# Fitting a helical binder to an MBG domain

How can two helices grip a surface where nonpolar side chains lie scattered among asparagines and exposed backbone? Covering a valine or leucine releases water, which is usually favorable, but covering an amide is costly unless it gets a new hydrogen-bond partner. This is the problem posed by our target, an MBG domain-containing protein from Pseudomonas aeruginosa.

Target sequence: VGNDLRITPAQLNVIADAKTKVYGDLDPALTYQVSGLKRGDTAAAELNAGSLNRVAGENVGVYGINQCVLGLVRSNYTLNYLVNNLTITTALLKVIADAKSKV

Starting 83-residue minibinder: SIEMTKKIIEELMKMLQESSNEQLKLIEETNKAADKAREEGDEEAEELAQELIKELDFASDIISSIFLKLSKAQDELDEMEAQ

Folding the sequences together gives this model.
């Protein structure tokens, strides 16, 4: 980064998608969005095929989604990871009436 | 100018990143409080902790949504300069 003819890496953002599940359900697939790619580049070429993971736990609560093994395969970018969460909610029992279709 | 707008967007994204990191710390601390309340059988304390967790999670989602919108605007501005 410190030479006279400076070529600085661009920032590639990986933004974890928020996820939810009801207590007792299987985890949803963890996904993310990518931004900051320069014209002609693709996420498939710049990132490995690594998966995200999340903080362990099955109680009702909020669990951070971590970058884990997802990473860059080249040095043209620096990777910036923005966290998000998996939220586990209580099992909600509602009396299902005609009004449910309105919302 | 485009360059000025890009600089402002970069500064906002850095602020949102920092807020996101702090939100995660607060969520982790509140989860521990909820677990302790549950272990002690303190239903009222657990309910309050769970409600706080919901608010922190909502804030995290808003932060991430704004960050994504700003990063897309940044991409659009980069495209304009490439033309």
């Amino acid at each position: 980064v410190g030479n006279d003819l400076r070529i600085t890496p661009a920032q590639l953002n990986v933004i974890a998608d928020a996820k939810t599940k009801v207590y007792g359900d299987l985890d949803p697939a963890l996904t993310y969005q990518v931004s900051g790619l320069k014209r002609g580049d693709t996420a498939a070429a710049e990132l490995n095929a690594g998966s995200l993971n999340r903080v362990a736990g099955e109680n009702v609560g909020v669990y951070g989604i971590n970058q884990c093994v997802l990473g860059l395969v080249r040095s043209n970018y620096t990777l910036n990871y923005l966290v998000n969460n998996l939220t586990i909610t209580t099992a909600l029992l509602k009396v299902i009436a005609d009004a449910k279709s309105k919302v | 100018s485009i360059e000025m707008t890009k600089k402002i967007i970069e500064e906002l994204m850095k602020m949102l990143q920092e807020s996101s990191n702090e939100q995660l710390k607060l969520i982790e601390e509140t989860n521990k409080a909820a677990d302790k309340a549950r272990e002690e059988g303190d239903e009222e304390a657990e309910e309050l902790a769970q409600e706080l967790i919901k608010e922190l999670d909502f804030a995290s989602d808003i932060i991430s949504s704004i960050f994504l919108k700003l990063s897309k605007a940044q991409d659009e501005l980069d495209e304009m300069e490439a033309q």

Every structure and binding outcome here is computed, and none has been measured. Each candidate is made from the best design so far and compared with it. Swaps always refer to the binder, and target residues are identified as such.

## The strand face and its polar edge

The first candidate combines Q17E and L24I in helix 1, which makes predicted binding weaker. Q17 hydrogen-bonds to target N80 and the backbone of target Y81, while L24 rests on target V83. The variant cannot be placed reliably, so its contacts are unknown. Glutamate cannot donate hydrogen bonds as glutamine does, which may matter.

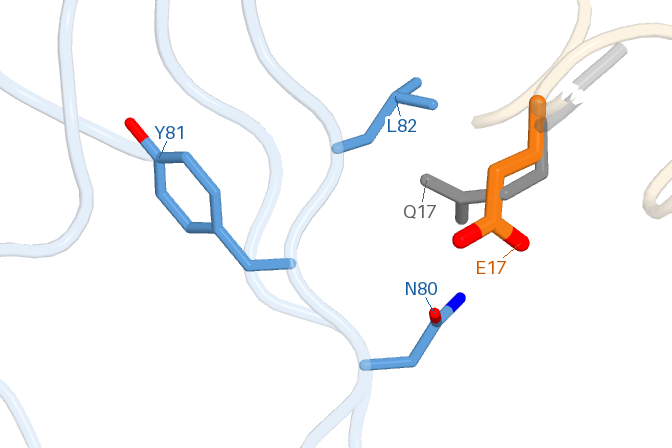
Q17E beside target N80, Y81 and L82, with the old side chain gray, the new one orange and target residues blue. Each close-up shows one of several predicted models, with close polar atoms joined by dashes; the discussion ignores those that don't recur across predictions.

For S64L with S71I in helix 2, the computed verdict is detrimental. These serines hydrogen-bond to target N84 and S35, respectively, and again the variant yields no trustworthy complex. Larger nonpolar groups may crowd this polar surface.

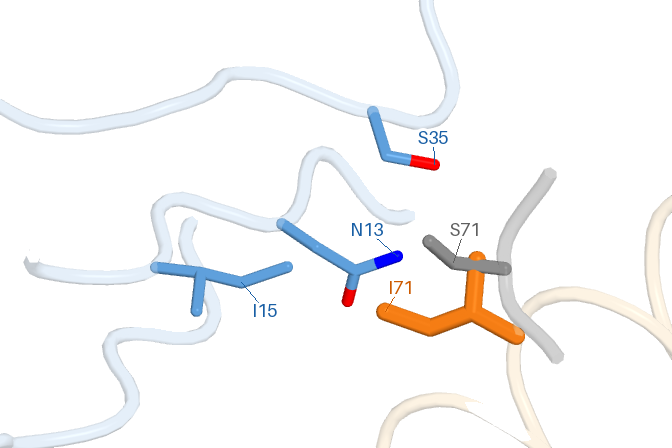
S71I near target N13, I15 and S35.

F67Y with A82G seems, in the prediction, to leave affinity intact. F67 lies across target N13, I15 and L82. Tyrosine preserves that fit and adds hydrogen bonds to target N13 and N80, while position 82 gives up a faint touch on target R39. New hydrogen bonds may merely replace those made with water. The starting design stays.

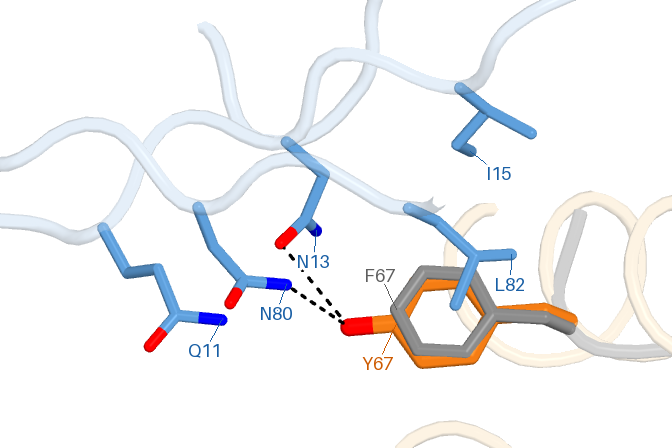
F67Y among target N13, I15, N80 and L82.

## The target's V83–N85 and N59–V62 segments

Predicted affinity following L24Q and S60I turns out higher. Q24 retains the leucine's contact with target V83 and adds a hydrogen bond to target N85. I60 settles against target N84, which serine only grazed. Binder D61 replaces S64 as that asparagine's hydrogen-bond partner, and binder D75 releases the backbone of target G36. Either swap could be responsible, and both are carried forward.

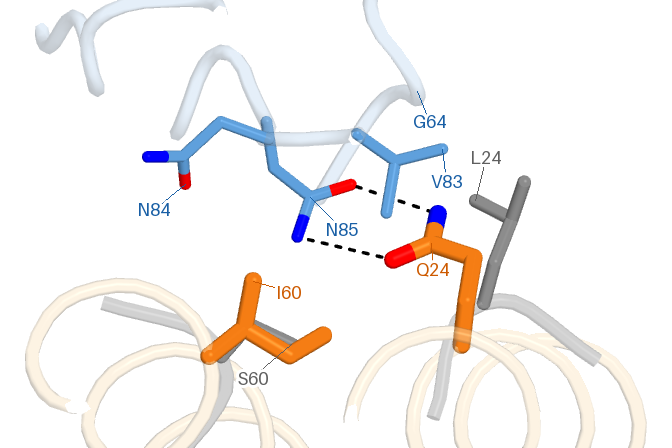
L24Q and S60I near target V83, N84 and N85.

Together, L48A, I53L and F58D make modelled binding stronger. Positions 48 and 58 have no lasting target contact before or after, and L53 meets target V62 as isoleucine did. The visible gains lie nearby: binder R38 now leans on target N59, and both R38 and binder Q50 hydrogen-bond to the backbone of target V60. The helices may sit slightly differently against this loop. This becomes the best design so far.

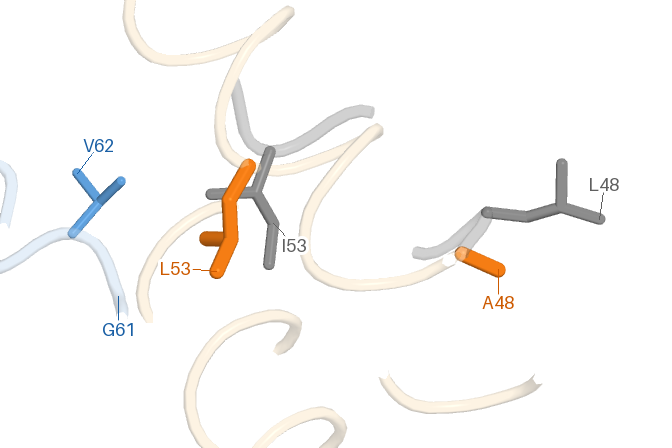
I53L and L48A, with target G61 and V62.

The D35G and L53F variant is scored as strongly detrimental to predicted binding. Glycine removes D35's hydrogen bond to target N59. F53 covers target G61 as well as V62, but binder R38 and Q50 lose their bonds to the target V60 backbone. The ring may hold the loop away, and glycine may also loosen helix 1.

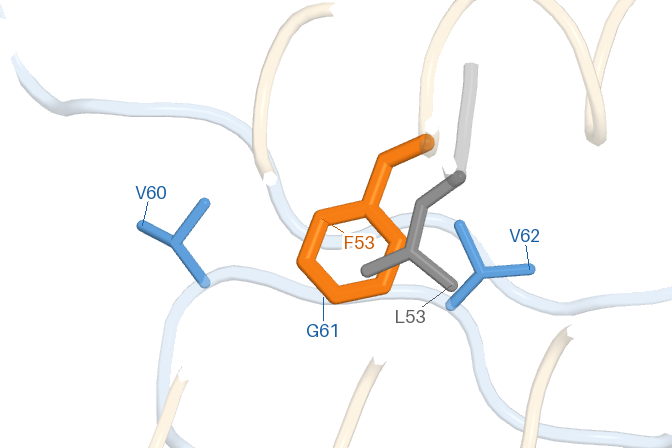
L53F beside target V60, G61 and V62.

S20P, R38Y and L53D together seem to diminish computed affinity sharply. Previously, S20 skims target L82 and V83, R38 holds target N59 and V60, and L53 covers target V62. No dependable pose emerges afterward. Each swap is suspect: proline disrupts helices, tyrosine lacks arginine's flexible donor group, and aspartate puts charge beside a valine.

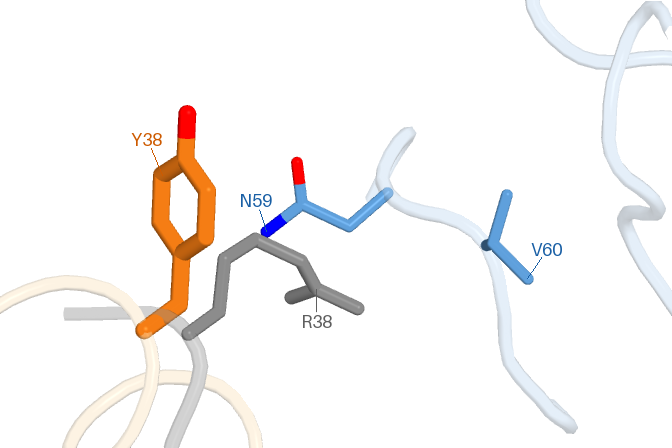
R38Y near target N59 and V60.

Modelled affinity following Q17E and I27F turns out much lower. E17 touches target L82 but loses glutamine's hydrogen bonds to target N80 and Y81. F27 extends from target V62 to N85, while binder R38 and Q50 lose contacts with the target's N59–V60 loop. Both candidates containing E17 fare worse, suggesting a need for the amide, although neither isolates it.

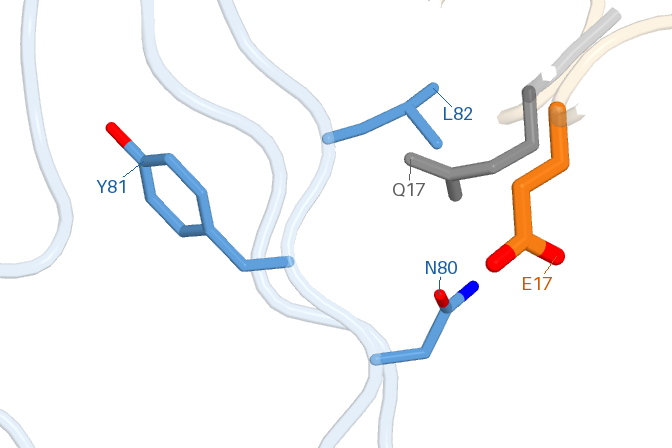
Q17E beside target N80, Y81 and L82.

Q24L with S71A makes predicted binding no different, so the best design so far is retained. L24 contacts target G64 and V83 without bonding to N85. A71 gives up serine's hydrogen bonds to target N13 and S35, and binder L68 leaves target Q33. These interactions look dispensable, hinting that S60I mattered more than L24Q earlier, and that the trouble with the paired serine swaps was bulk.

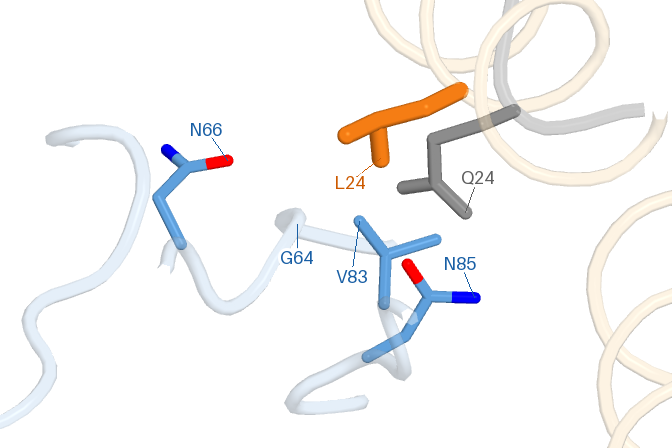
Q24L near target G64, V83 and N85.

## Along helix 2

For D57E, S64A and F67A, the computed verdict is severely detrimental. D57 touches target V62 and hydrogen-bonds to target N85 and T87; the longer glutamate loses the N85 bond. A64 remains marginal, like the serine. A67 still reaches target I15 but uncovers N13 and L82, and binder D78 loses its salt bridge to target K38. Both altered reach and the missing ring plausibly contribute.

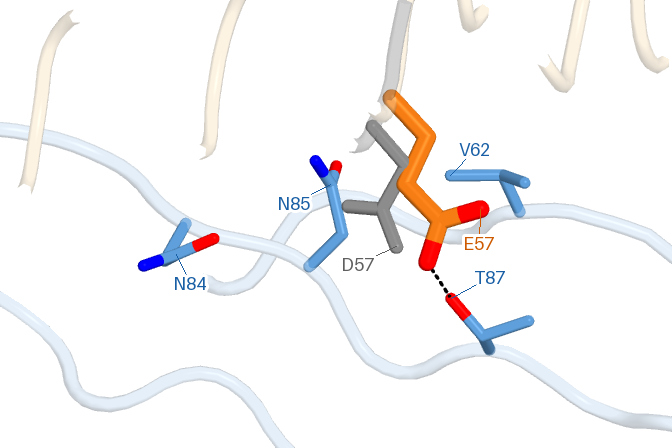
D57E among target V62, N85 and T87.

D35E, F67R and E79D are predicted to diminish affinity greatly. E35 only brushes target N59, to which aspartate was hydrogen-bonded. R67 bonds to target N80 and keeps contact with L82, but leaves N13 and I15. Position 79 makes no persistent contact either way. Arginine is probably a poor substitute for a ring over this partly nonpolar patch.

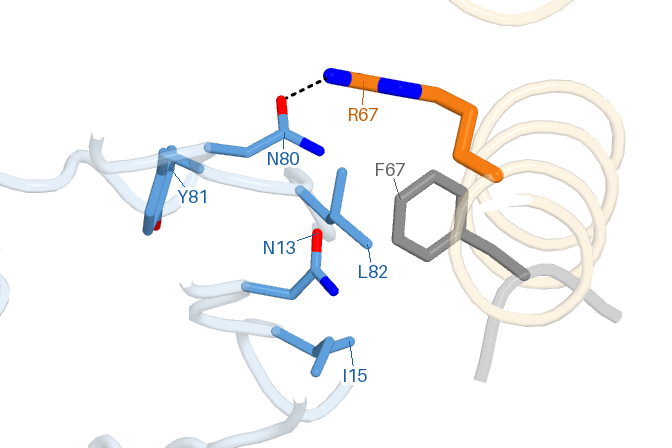
F67R near target N13, I15, N80 and L82.

Computed affinity following D57Y and L68M turns out far lower. M68 reproduces leucine's contacts with target I15 and Q33. Y57 lies against target V62 and N85, with a backbone hydrogen bond to N85, but the bond to T87 is gone. Binder Q24 also loses target N85, and binder I27 and N31 lose target V62, suggesting that the ring pushes helix 1 aside.

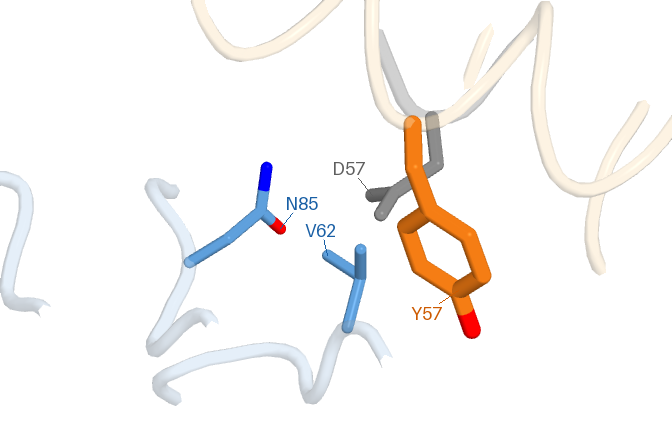
D57Y near target V62 and N85, with the old binder laid onto the new pose.

D57N with D61E makes predicted binding stronger. N57 keeps aspartate's contact with target V62 and its hydrogen bonds to target N85 and T87. E61 rests against target A18, which D61 scarcely reached, while binder S71 loses its bond to target N13. A neutral amide may be cheaper to bury, or the longer glutamate may help. Both swaps enter the best design so far.

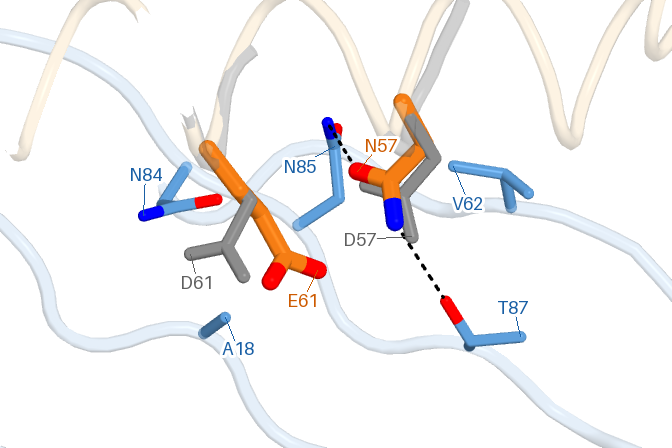
D57N and D61E with target A18, V62, N85 and T87.

## Both helices around target V62 and its neighbors

The S20A, I27S and R38K variant is scored as detrimental to modelled binding. Position 20 still just skims target L82 and V83. S27 loses isoleucine's contact with target V62, and K38 loses arginine's hold on target N59 and V60. Lysine preserves the charge, so arginine's reach and hydrogen-bond geometry may be what this loop needs.

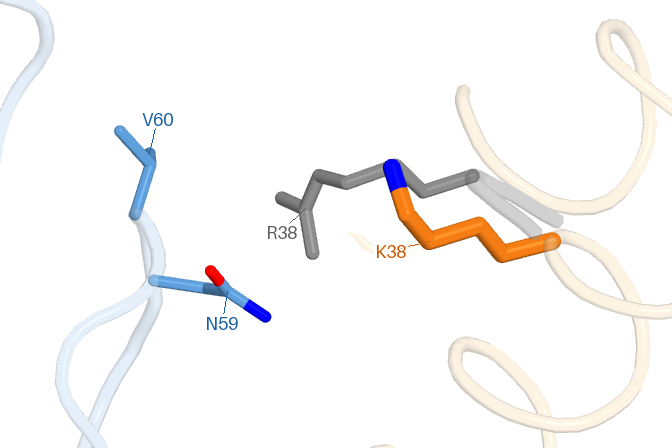
R38K near target N59 and V60.

I27V with F67E seems to diminish predicted affinity. Valine still meets target V62, but E67 keeps only target L82 from the ring's footprint, losing N13 and I15. Binder I60 also leaves target N84. Binder S64 and S71 regain hydrogen bonds to target N84 and N13, evidently too little to compensate.

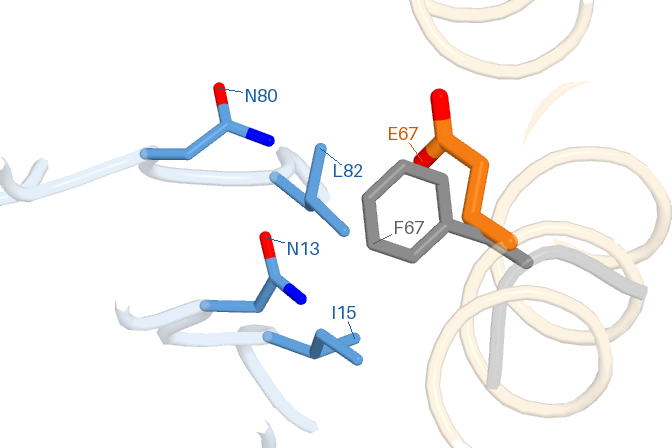
F67E among target N13, I15, N80 and L82.

Modelled affinity following R38Y, L53F and N57S turns out much lower. Y38 loses arginine's contacts with target N59 and V60. F53 and S57 still touch target V62, but serine keeps the bond to target T87 without the one to N85. Binder N31, D35 and Q50 also lose their hydrogen bonds along the target's N59–V62 segment, suggesting that this whole end loosens.

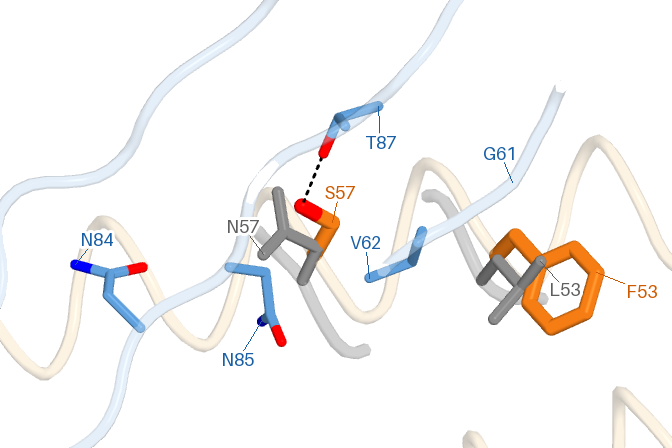
N57S and L53F with target G61, V62, N85 and T87.

L53F with E61Q makes computed binding far weaker. Q61 touches target A18 just as glutamate did. F53 again spreads from target V62 onto G61, and again binder R38 and Q50 lose the target V60 backbone. The Q50 bond disappears in every candidate containing F53, so the ring is the likelier cause.

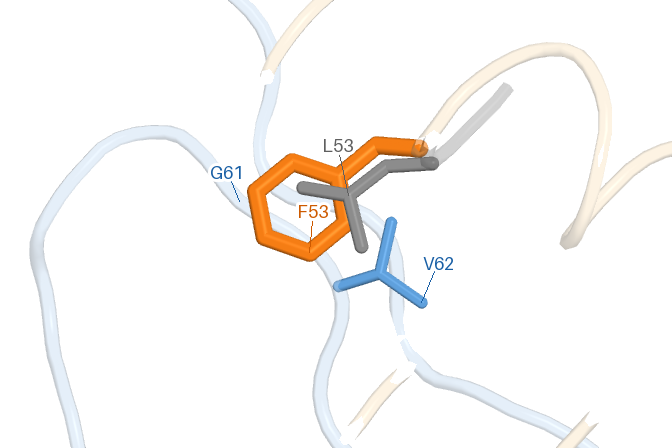
L53F beside target G61 and V62.

For I27E, I60L and D78E, the predicted verdict is detrimental. E27 trades contact with target V62 for a hydrogen bond to target N85, which binder Q24 loses. L60 adds target V83 to isoleucine's contact with N84, and E78 preserves the salt bridge to target K38. Binder D35 also releases target N59. Uncovering the valine is a plausible cost.

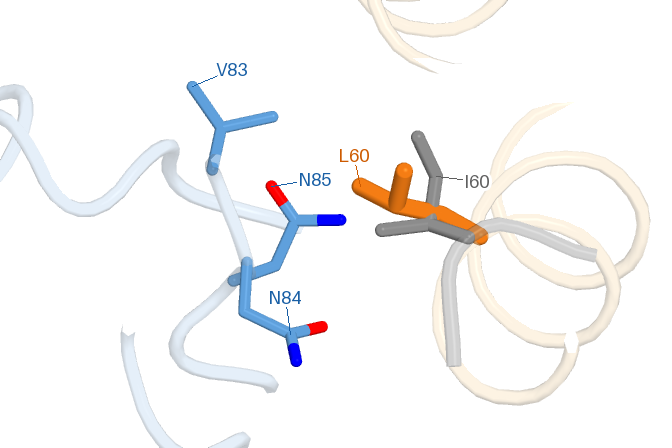
I60L near target V83, N84 and N85.

I27Y, R38D and I60H together are expected to diminish affinity steeply. Y27 keeps target V62 and adds a hydrogen bond to N85. H60, replacing a nonpolar contact with target N84, bonds to that residue and the target V83 backbone. However, D38 abandons target N59 and V60, binder N57 loses target V62 and T87, and binder E61 leaves target A18. The new bonds apparently come at the expense of established ones.

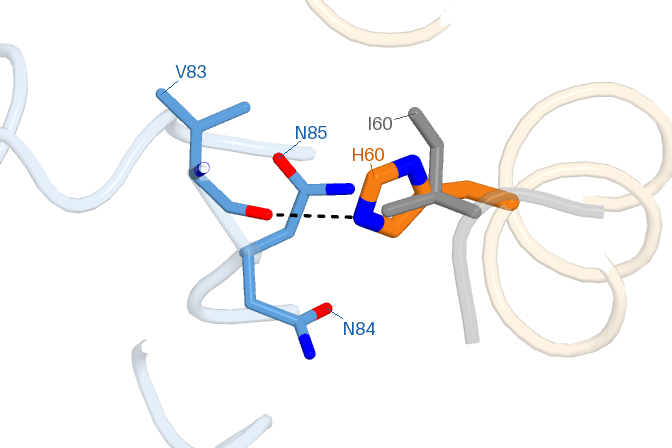
I60H near target V83, N84 and N85.

## What this target wants

The best design overall carries L24Q, L48A, I53L, D57N, F58D, S60I and D61E. It is predicted to bind far better than the start, with a confidently modelled interface.

Final sequence: SIEMTKKIIEELMKMLQESSNEQQKLIEETNKAADKAREEGDEEAEEAAQELLKELNDAIEIISSIFLKLSKAQDELDEMEAQ

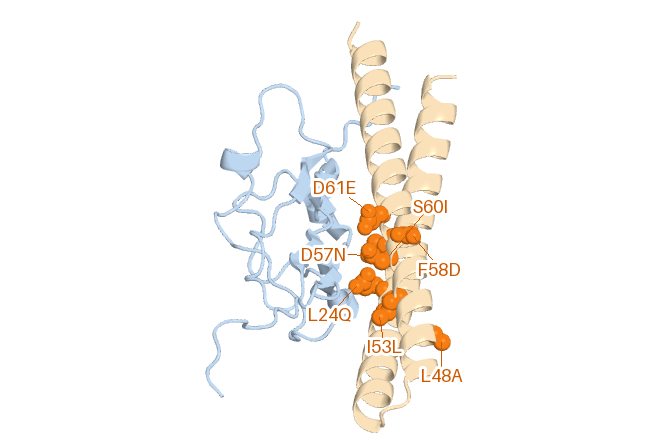
The whole final complex, with the target pale blue, the binder pale orange and side chains that differ from the start as orange spheres.

Because every candidate combines swaps, preferences at single positions are inferences. The predictions favor moderate aliphatic side chains around target V62, namely binder I27 and L53, with binder I60 against target N84. Position 67 suits an aromatic ring, phenylalanine or tyrosine, over target N13, I15 and L82.

They also favor polar groups with the proper reach. Binder Q17 meets target N80 and Y81, and binder N57 bridges target N85 and T87. Binder N31, D35, R38 and Q50 secure the target's N59–V62 segment, largely through its backbone. Toward the edges, binder E61 meets target A18, and binder D78 and E79 pair with target K38 and R39. Position 24 appears to accept glutamine or leucine, and position 71 serine or alanine.

The predictions argue against rings at binder positions 27, 53 and 57, glutamate at 17, larger nonpolar residues at 64 and 71 together, and removing the ring at 67 or the arginine at 38. Above all, they favor swaps that leave neighboring hydrogen bonds in place.